The target is a putative sigma-54 modulation protein from Vibrio caribbeanicus: MKINITGKNIEVTSAIRTHIESKFKKLEKWQADIISCQTSFCEEPNKQKKFEAIITVPKGQLFASAVNDDLYIAVNEVEQKLERQLNKLRHKPEARRTDKPELFEETE

The starting binder is a nanobody, numbered sequentially along its chain: QVQLQESGGGLVQAGGSLRLSCAASGSISSFYAMTWYRQAPGKQREWVATMFSGGSTNYASSVEGRFTLSRDNAKNTVYLQMNSLKPEDTAVYYCNLILGRTAYWGQGTQVTVSS

The predicted pose of the binder on its target:
């Protein structure tokens, strides 16, 4: 799965990139349906790190974000949120899918 | 409900420039992300560029250095500046907005680049 990674006020190191790729490997079982995977880091006030990800599929988009003082933990949380959303799509009967893309877990 | 309207497409010679606009019918100040996609005839939809709410941007390698995203919150509009256009950039360009719990899509604007 191709993952686009950008940072605002945070350098995207090879260690961070490798971590994202390793954690997002669990999502590869949906790879045939994924049009794009876009991710972003930024530093929030009070030294918190925010990680955001968008997965676009033909009939929807999935968005997740997390904030943590440990950047690696934020990545793990986002992956878990995306996996839960993808599982819901996989188990959702076709007749229940709408023309409107379904997006969201609440991020708070 | 938010409606998106793309504009600014048209016919341009290779090497030229166009600026696409995506105007939203409501406030975009709390969006999560704004994305441009394009689709050429007979091809699958292709990701072009994304702007996250914090201002970070990602670009497809085929357009990086040539295309630039920007936004005007007062006009509830996002822009895609397209420079150094090539015939392979010919497509219908769609804007997409993730806001609240919903993703919104525009109707598309045609961009045609002639040699």
């Amino acid at each position: 799965m191709k993952i686009n990674i950008t940072g605002k006020n945070i350098e995207v190191t090879s260690a961070i990139r490798t971590h994202i790729e390793s954690k997002f490997k669990k999502l590869e079982k949906w790879q045939a349906d994924i049009i794009s995977c876009q991710t972003s880091f930024c530093e929030e006030p009070n030294k918190q790190k925010k990680f955001e990800a968008i997965i676009t599929v033909p009939k929807g988009q999935l968005f997740a974000s997390a904030v943590n003082d440990d950047l690696y933990i934020a990545v793990n949380e986002v992956e878990q949120k995306l996996e839960r959303q993808l599982n819901k799509l996989r188990h959702k009967p076709e007749a229940r899918r709408t023309d409107k893309p379904e997006l969201f877990e609440e991020t708070e | 409900q938010v409606q998106l309207q793309e504009s600014g497409g048209g016919l341009v010679q290779a090497g030229g420039s166009l600026r696409l606009s995506c105007a939203a019918s409501g406030s975009i100040s709390s969006f999560y992300a704004m994305t441009w996609y394009r689709q050429a005839p007979g091809k699958q939809r292709e990701w072009v560029a994304t702007m996250f709410s914090g201002g970070s941007t990602n670009y497809a390698s085929s357009v990086e250095g040539r295309f630039t995203l920007s936004r005007d919150n007062a006009k509830n509009t996002v822009y895609l500046q397209m420079n150094s256009l090539k015939p392979e950039d010919t497509a219908v360009y769609y804007c997409n907005l993730i806001l609240g719990r919903t993703a919104y899509w525009g109707q598309g604007t045609q961009v045609t680049v002639s040699s």

The site lies mainly on the target's strands, taking in N4 to K8, S36 to C42, E52 to T56, Q61 and F63. The binder meets it with its three CDR loops and with framework residues Y37 and W47. All complexes here are modeled, so structures and outcomes alike are predictions rather than measurements. Each candidate makes one or more replacements in the parent, the best binder so far.

How does G54->D change binding to the target? It is predicted to erode binding severely. In the parent, this CDR2 glycine hydrogen-bonds through its backbone to target K8. An aspartate might seem a natural partner for a lysine, yet the candidate has no reliable modeled pose. Its charge may be unwelcome so near target E52, though that is only an inference.

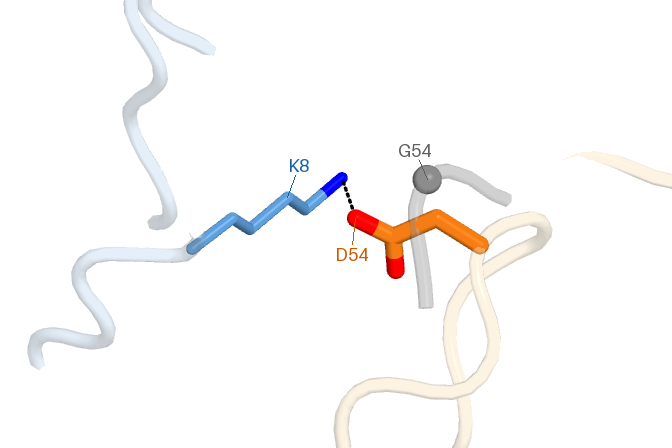
G54->D beside target K8, with the old residue in gray, the new one in orange and the target in blue. These views use one predicted model apiece and draw its polar contacts as dashes; some don't hold up in repeat predictions, and the text doesn't count them.

How does G54->Q + T102->R compare with the parent? It probably outperforms it, and becomes the new parent. Glutamine keeps the backbone bond to target K8, while its neutral side chain hydrogen-bonds to S40 and rests against C42. In CDR3, arginine merely grazes target E105, as threonine grazed F104. The new contacts make glutamine the tempting explanation, but the two replacements are not tested separately.

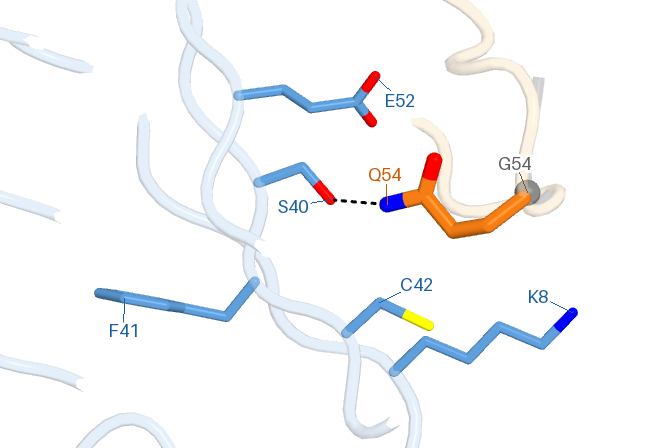
G54->Q with target K8, S40, C42 and E52.

Would T50->V + T57->K + I98->R disrupt binding? Yes, predicted binding weakens. In CDR2, V50 packs more closely against target Q38, and position 57 still only brushes T6. In CDR3, I98 lay against target I54, Q61 and F63; arginine keeps F63 and bonds to the Q61 backbone, but leaves I54. Binder Q44 gains a contact with target I35, while binder A33, F52 and N58 each lose one. A charge may suit this largely nonpolar patch poorly, although any of the replacements could contribute.

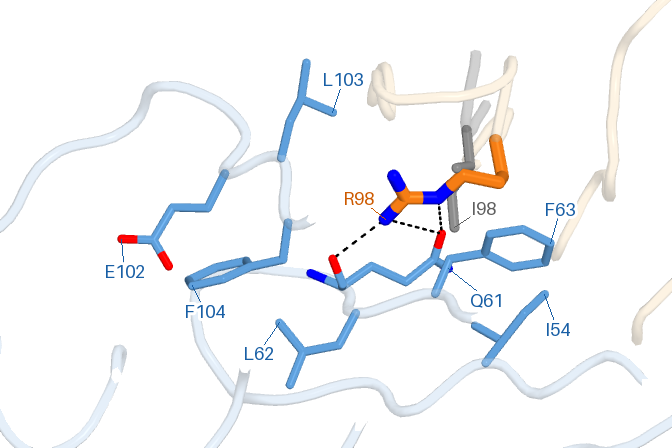
I98->R with target I54, Q61 and F63.

What does F52->S + S53->D + G55->S do to binding? Predicted binding falls sharply, and no dependable pose emerges. Binder F52, in CDR2, spreads its ring over target Q38, T39, S40, E52 and I54, whereas S53 only skims K50 and E52, and G55 skims K8. A small serine could hardly cover the same surface, and the aspartate may repel target E52.

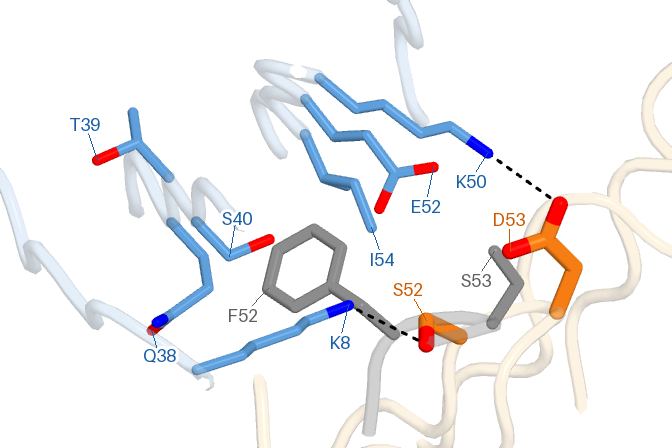
F52->S + S53->D with target Q38, S40, K50, E52 and I54.

How does R102->Y measure up to the parent? It probably matches it, so arginine stays. A glancing contact with target E105 gives way to equally light ones with P101, E102 and L103, and binder Y104 settles against target P101. This CDR3 position seems too peripheral for the choice between a charge and a ring to matter much.

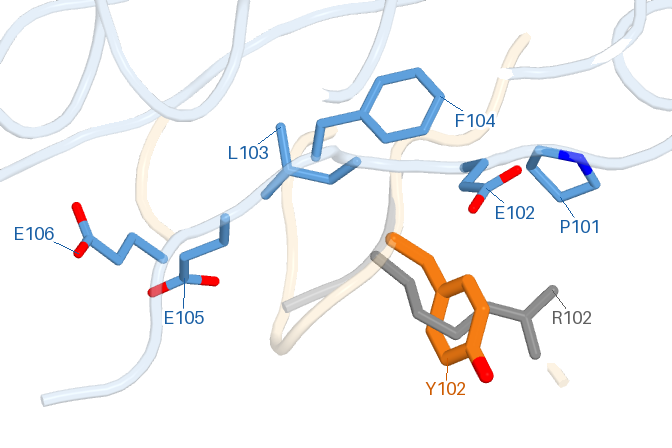
R102->Y with target P101 to E106.

Would F52->S + S53->V + S56->Y disrupt binding? Yes, severely, according to the prediction, which finds no convincing pose. The candidate gives up both the broad packing of binder F52 and the serine that joins position 56 to target S40 by a hydrogen bond. Position 53 is uncharged this time, so suspicion grows around the replacement shared with the earlier failure, F52->S.

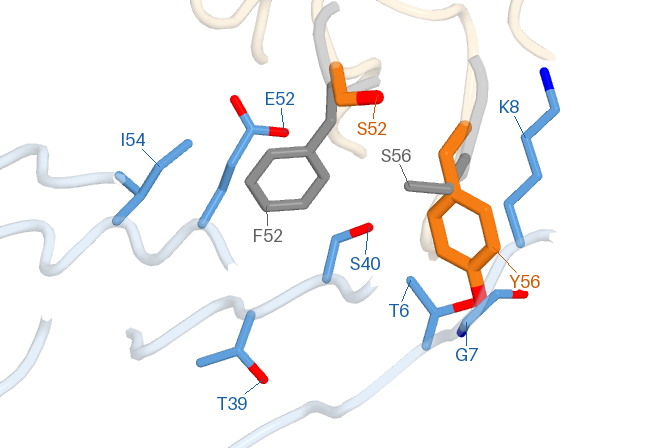
F52->S + S56->Y laid onto the parent's pose, with target T6, K8, S40, E52 and I54.

How does Q54->S change binding? It leaves predicted binding about as it is, and glutamine is retained. Serine preserves the backbone bond to target K8 but loses the bond to S40 and the packing on C42. Those side-chain contacts therefore seem dispensable, a caution against crediting them with the earlier gain.

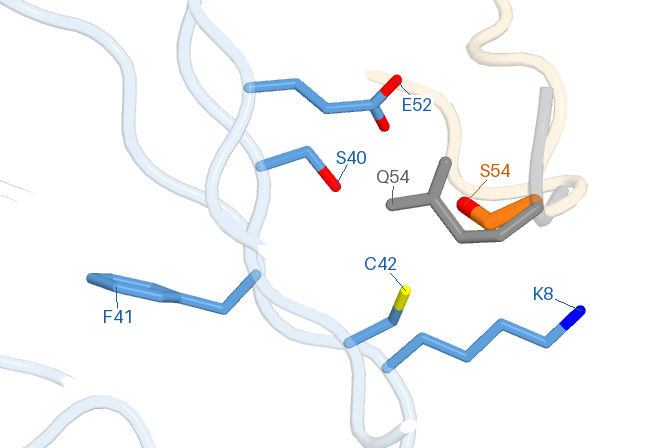
Q54->S with target K8, S40 and C42.

How does F52->E fare against the parent? It probably binds far worse, and the model cannot place it with confidence. Here position 52 changes alone, so the loss belongs to it. Glutamate likely fails twice over, removing the flat ring that covers the target's strands and bringing a negative charge toward target E52.

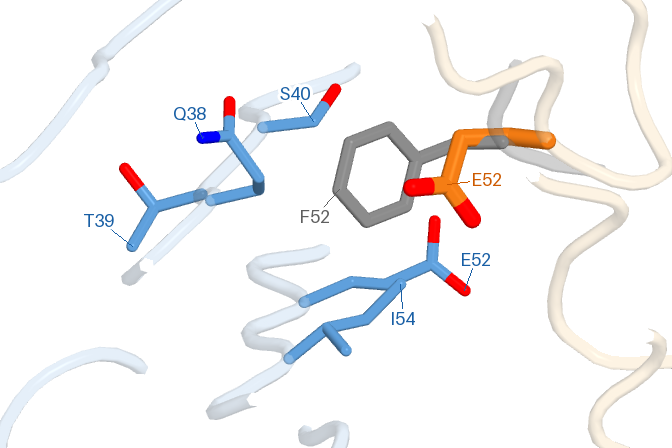
F52->E laid onto the parent's pose, with target Q38, T39, S40, E52 and I54.

Would Y32->K disrupt binding? No, it is predicted to enhance binding, and the lysine is carried forward. The CDR1 tyrosine leans on target F63. Lysine keeps that contact, presumably through the hydrocarbon part of its side chain, and its charged tip adds a salt bridge to target E106, a plausible source of the gain.

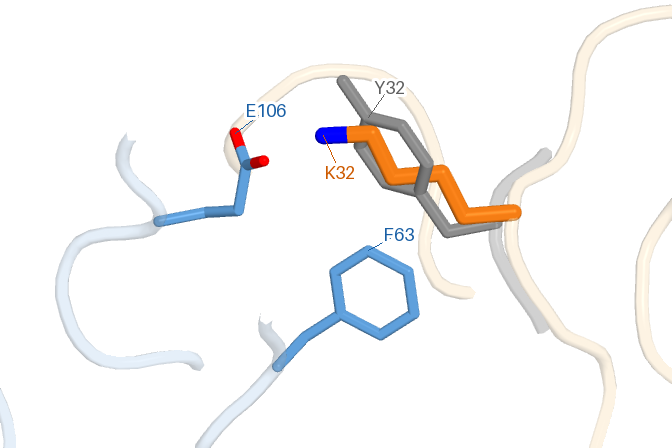
Y32->K with target F63 and E106.

What does T50->V alone do to binding? Predicted binding hardly changes, and the parent stands. Threonine lightly touches target Q38 and I54; the similarly shaped valine packs against Q38, while binder N58 loses its contact with target T6. This suggests that the earlier setback involving V50 came from T57->K, I98->R or the combination.

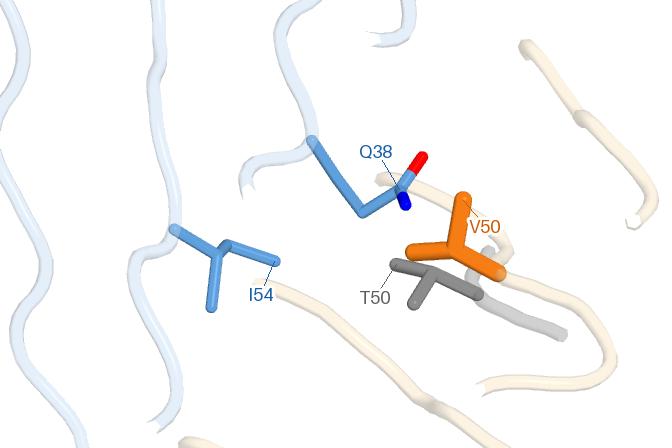
T50->V with target Q38 and I54.

How does S56->T compare with the parent? It probably binds about equally well and is not adopted. Threonine retains the hydroxyl and the hydrogen bond to target S40, and with its extra methyl group it also packs against T6 and K8. More contacts need not mean a better design.

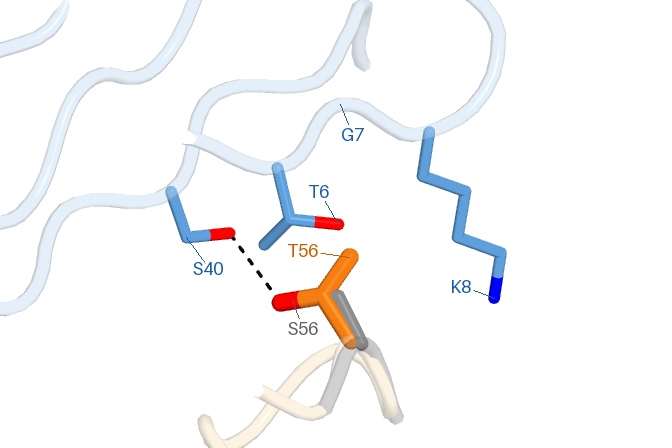
S56->T with target T6, K8 and S40.

Would Y59->E disrupt binding? No, modeled binding looks undisturbed, and tyrosine stays. This CDR2 residue has no lasting contact with the target, and glutamate only brushes N4. Elsewhere, binder W105 leaves target Q61 and binder K32 loses its salt bridge to E106. That this costs so little casts doubt on the bridge as the whole explanation for lysine's advantage.

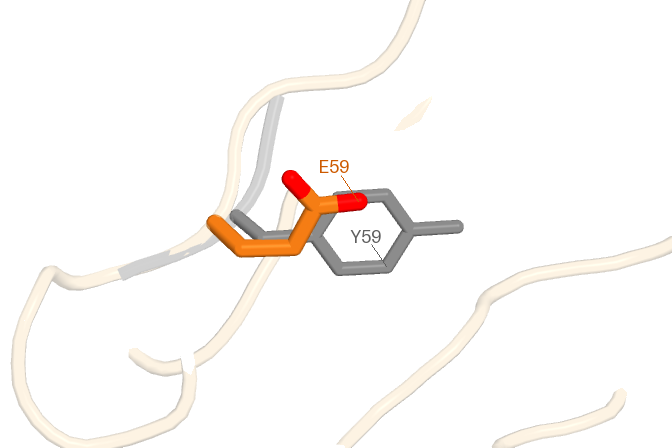
Y59->E, with no target residue near enough to be drawn.

How does N58->T change binding? It boosts predicted binding, giving a new parent. The CDR2 asparagine packs against target N4 and T6 and hydrogen-bonds to Q38, whereas threonine simply packs against T6 and Q38. Its branched side chain may fit more snugly there, but the contacts alone do not explain the gain.

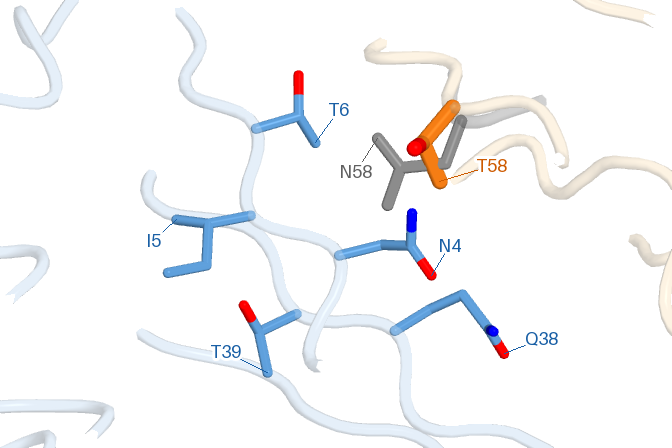
N58->T with target N4, T6 and Q38.

How does G55->D stand against the parent? It probably matches it, so glycine remains. Both residues only graze target K8, and no salt bridge forms; binder I98 also loses a contact with target L103. An acid appears tolerable at this edge of CDR2, just one residue from where it was so costly.

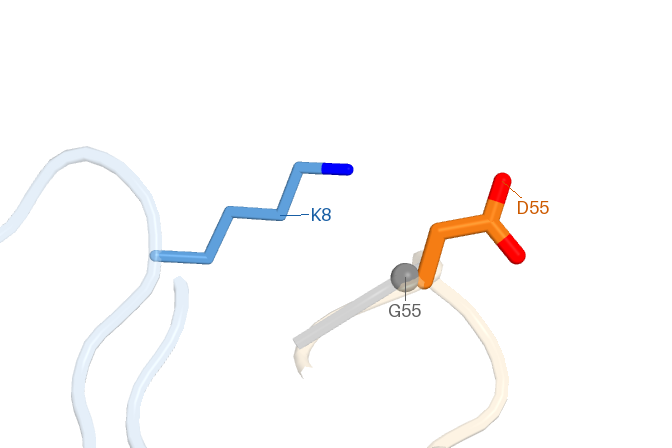
G55->D beside target K8.

Would Q54->D + S56->Y disrupt binding? Yes, a large loss is predicted. Aspartate forms a salt bridge with target K8 and still packs against it, but gives up the backbone bond to K8, the bond to S40 and the contact with C42. Tyrosine lies against target T6 and K8, without serine's bond to S40. Binder F52 also slips away from target T39 and E52. Either replacement could be responsible, but the salt bridge evidently cannot make up for a loop that seems less well seated.

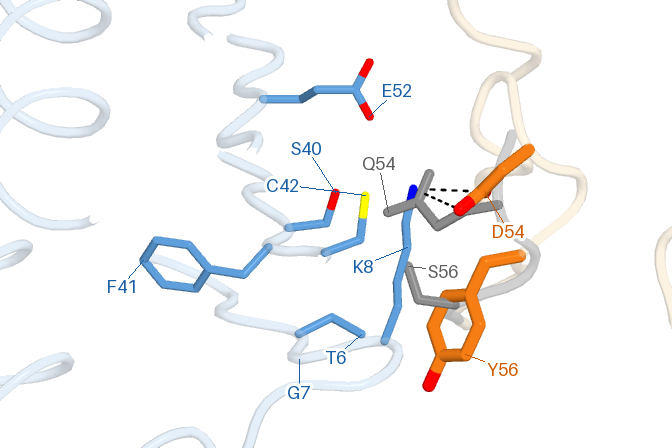
Q54->D + S56->Y with target T6, K8, S40 and C42.

What does F52->W + T58->Q + A103->P do to binding? It is expected to strengthen binding, and all three replacements are carried forward. Tryptophan covers everything phenylalanine did and reaches target A53 too. Glutamine keeps the packing on target T6 and Q38 and adds a hydrogen bond to the N4 backbone. In CDR3, proline packs against target Q61, which alanine only skimmed. Binder A33 loses target I54, and binder I98 loses L103. Each replacement adds a contact, so this candidate alone cannot apportion the credit.

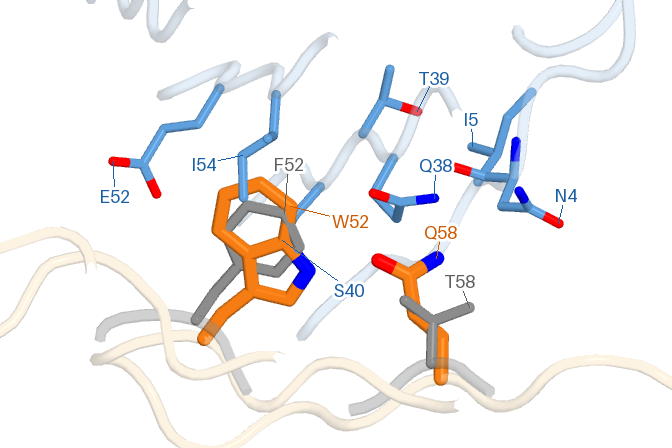
F52->W + T58->Q with target N4, Q38, S40, E52 and I54.

How does Q58->E + R102->P compare with the parent? It probably binds much more weakly. Glutamate still packs against target T6 and Q38, now also N4, but exchanges the bond to the N4 backbone for one to the I5 backbone. Proline touches target F104, where arginine had no steady partner, and binder Q54 loses target C42. These modest shifts do not explain so large a drop. Burying an acid may be costly, or a second consecutive proline may strain CDR3.

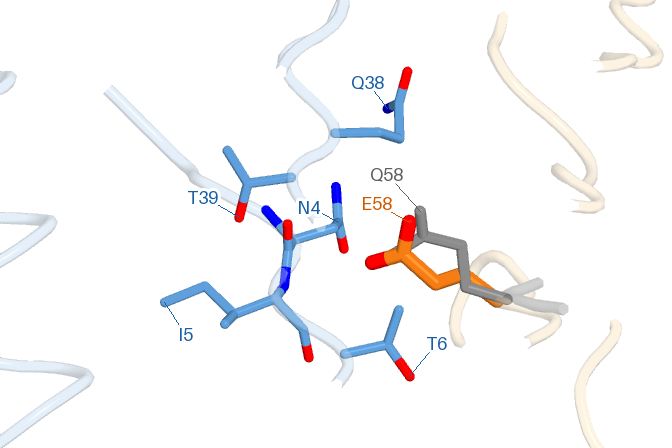
Q58->E with target N4, I5, T6 and Q38.

Would W52->F disrupt binding? Yes, predicted binding declines, so tryptophan stays. The smaller ring loses target A53 while keeping the rest of the patch. Binder A33 regains target I54, and binder Q58 trades its bond to the N4 backbone for packing on N4 and a bond to T6. This reversal isolates position 52 and shows that tryptophan contributes in this setting, probably through broader coverage.

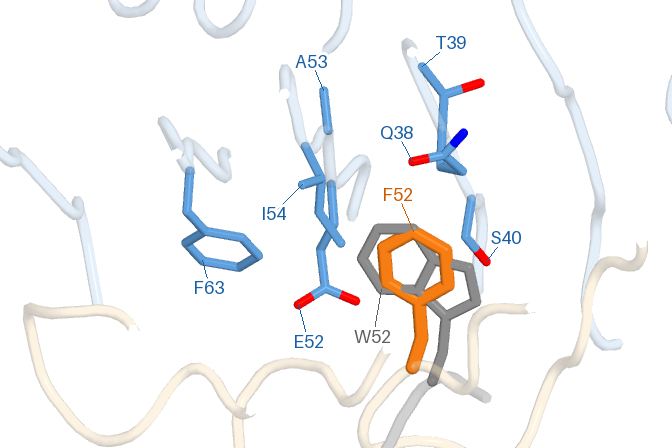
W52->F with target Q38, S40, E52, A53 and I54.

How does W52->N + Q54->L + T57->H change binding? It erodes predicted binding drastically, leaving no trustworthy pose. Asparagine replaces the large ring, leucine cannot make glutamine's bond to target S40, and histidine takes a position that only brushed T6. The ring is the likeliest loss to matter, since every candidate without an aromatic residue at position 52 fares very poorly.

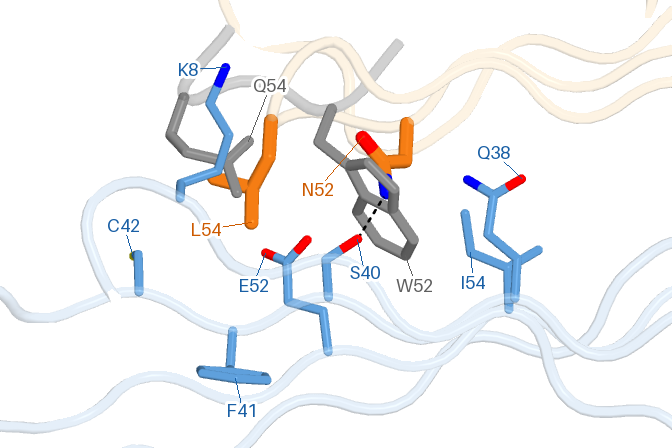
W52->N + Q54->L with target K8, Q38, S40, C42 and I54.

The best design overall carries Y32->K + F52->W + G54->Q + N58->Q + T102->R + A103->P. It has a confidently modeled interface and is predicted to bind far better than the starting nanobody.

Its sequence is: QVQLQESGGGLVQAGGSLRLSCAASGSISSFKAMTWYRQAPGKQREWVATMWSQGSTQYASSVEGRFTLSRDNAKNTVYLQMNSLKPEDTAVYYCNLILGRRPYWGQGTQVTVSS

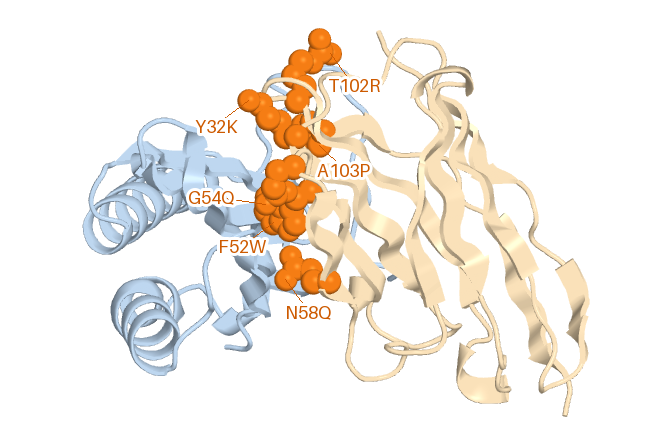
The final complex, with the target in pale blue, the binder in pale orange and the side chains that differ from the start as orange spheres.

Above all, the predictions favor a large aromatic side chain at binder position 52, preferably tryptophan, lying across target Q38 to S40 and E52 to I54. Around it they favor neutral polar residues: glutamine or serine at 54, with the backbone bonded to target K8; serine or threonine at 56; and threonine or glutamine at 58, against target T6 and Q38. Lysine is preferred to tyrosine at 32, beside target F63.

The best model also keeps binder I98 against target I54, Q61 and F63, with P103 and N96 at Q61. In the framework, Y37 bonds to target T56 and Q61, R45 bonds to the V57 backbone, and W47 covers N4, S36 and Q38. None of these is tested alone. Binder positions 50, 55, 59 and 102 tolerate the single replacements tried.

The predictions argue most clearly against losing the ring at 52 or placing aspartate at 54. Tyrosine at 56, lysine at 57, glutamate at 58, arginine at 98 and proline at 102 also warrant caution, though each appears only in combinations that fare worse.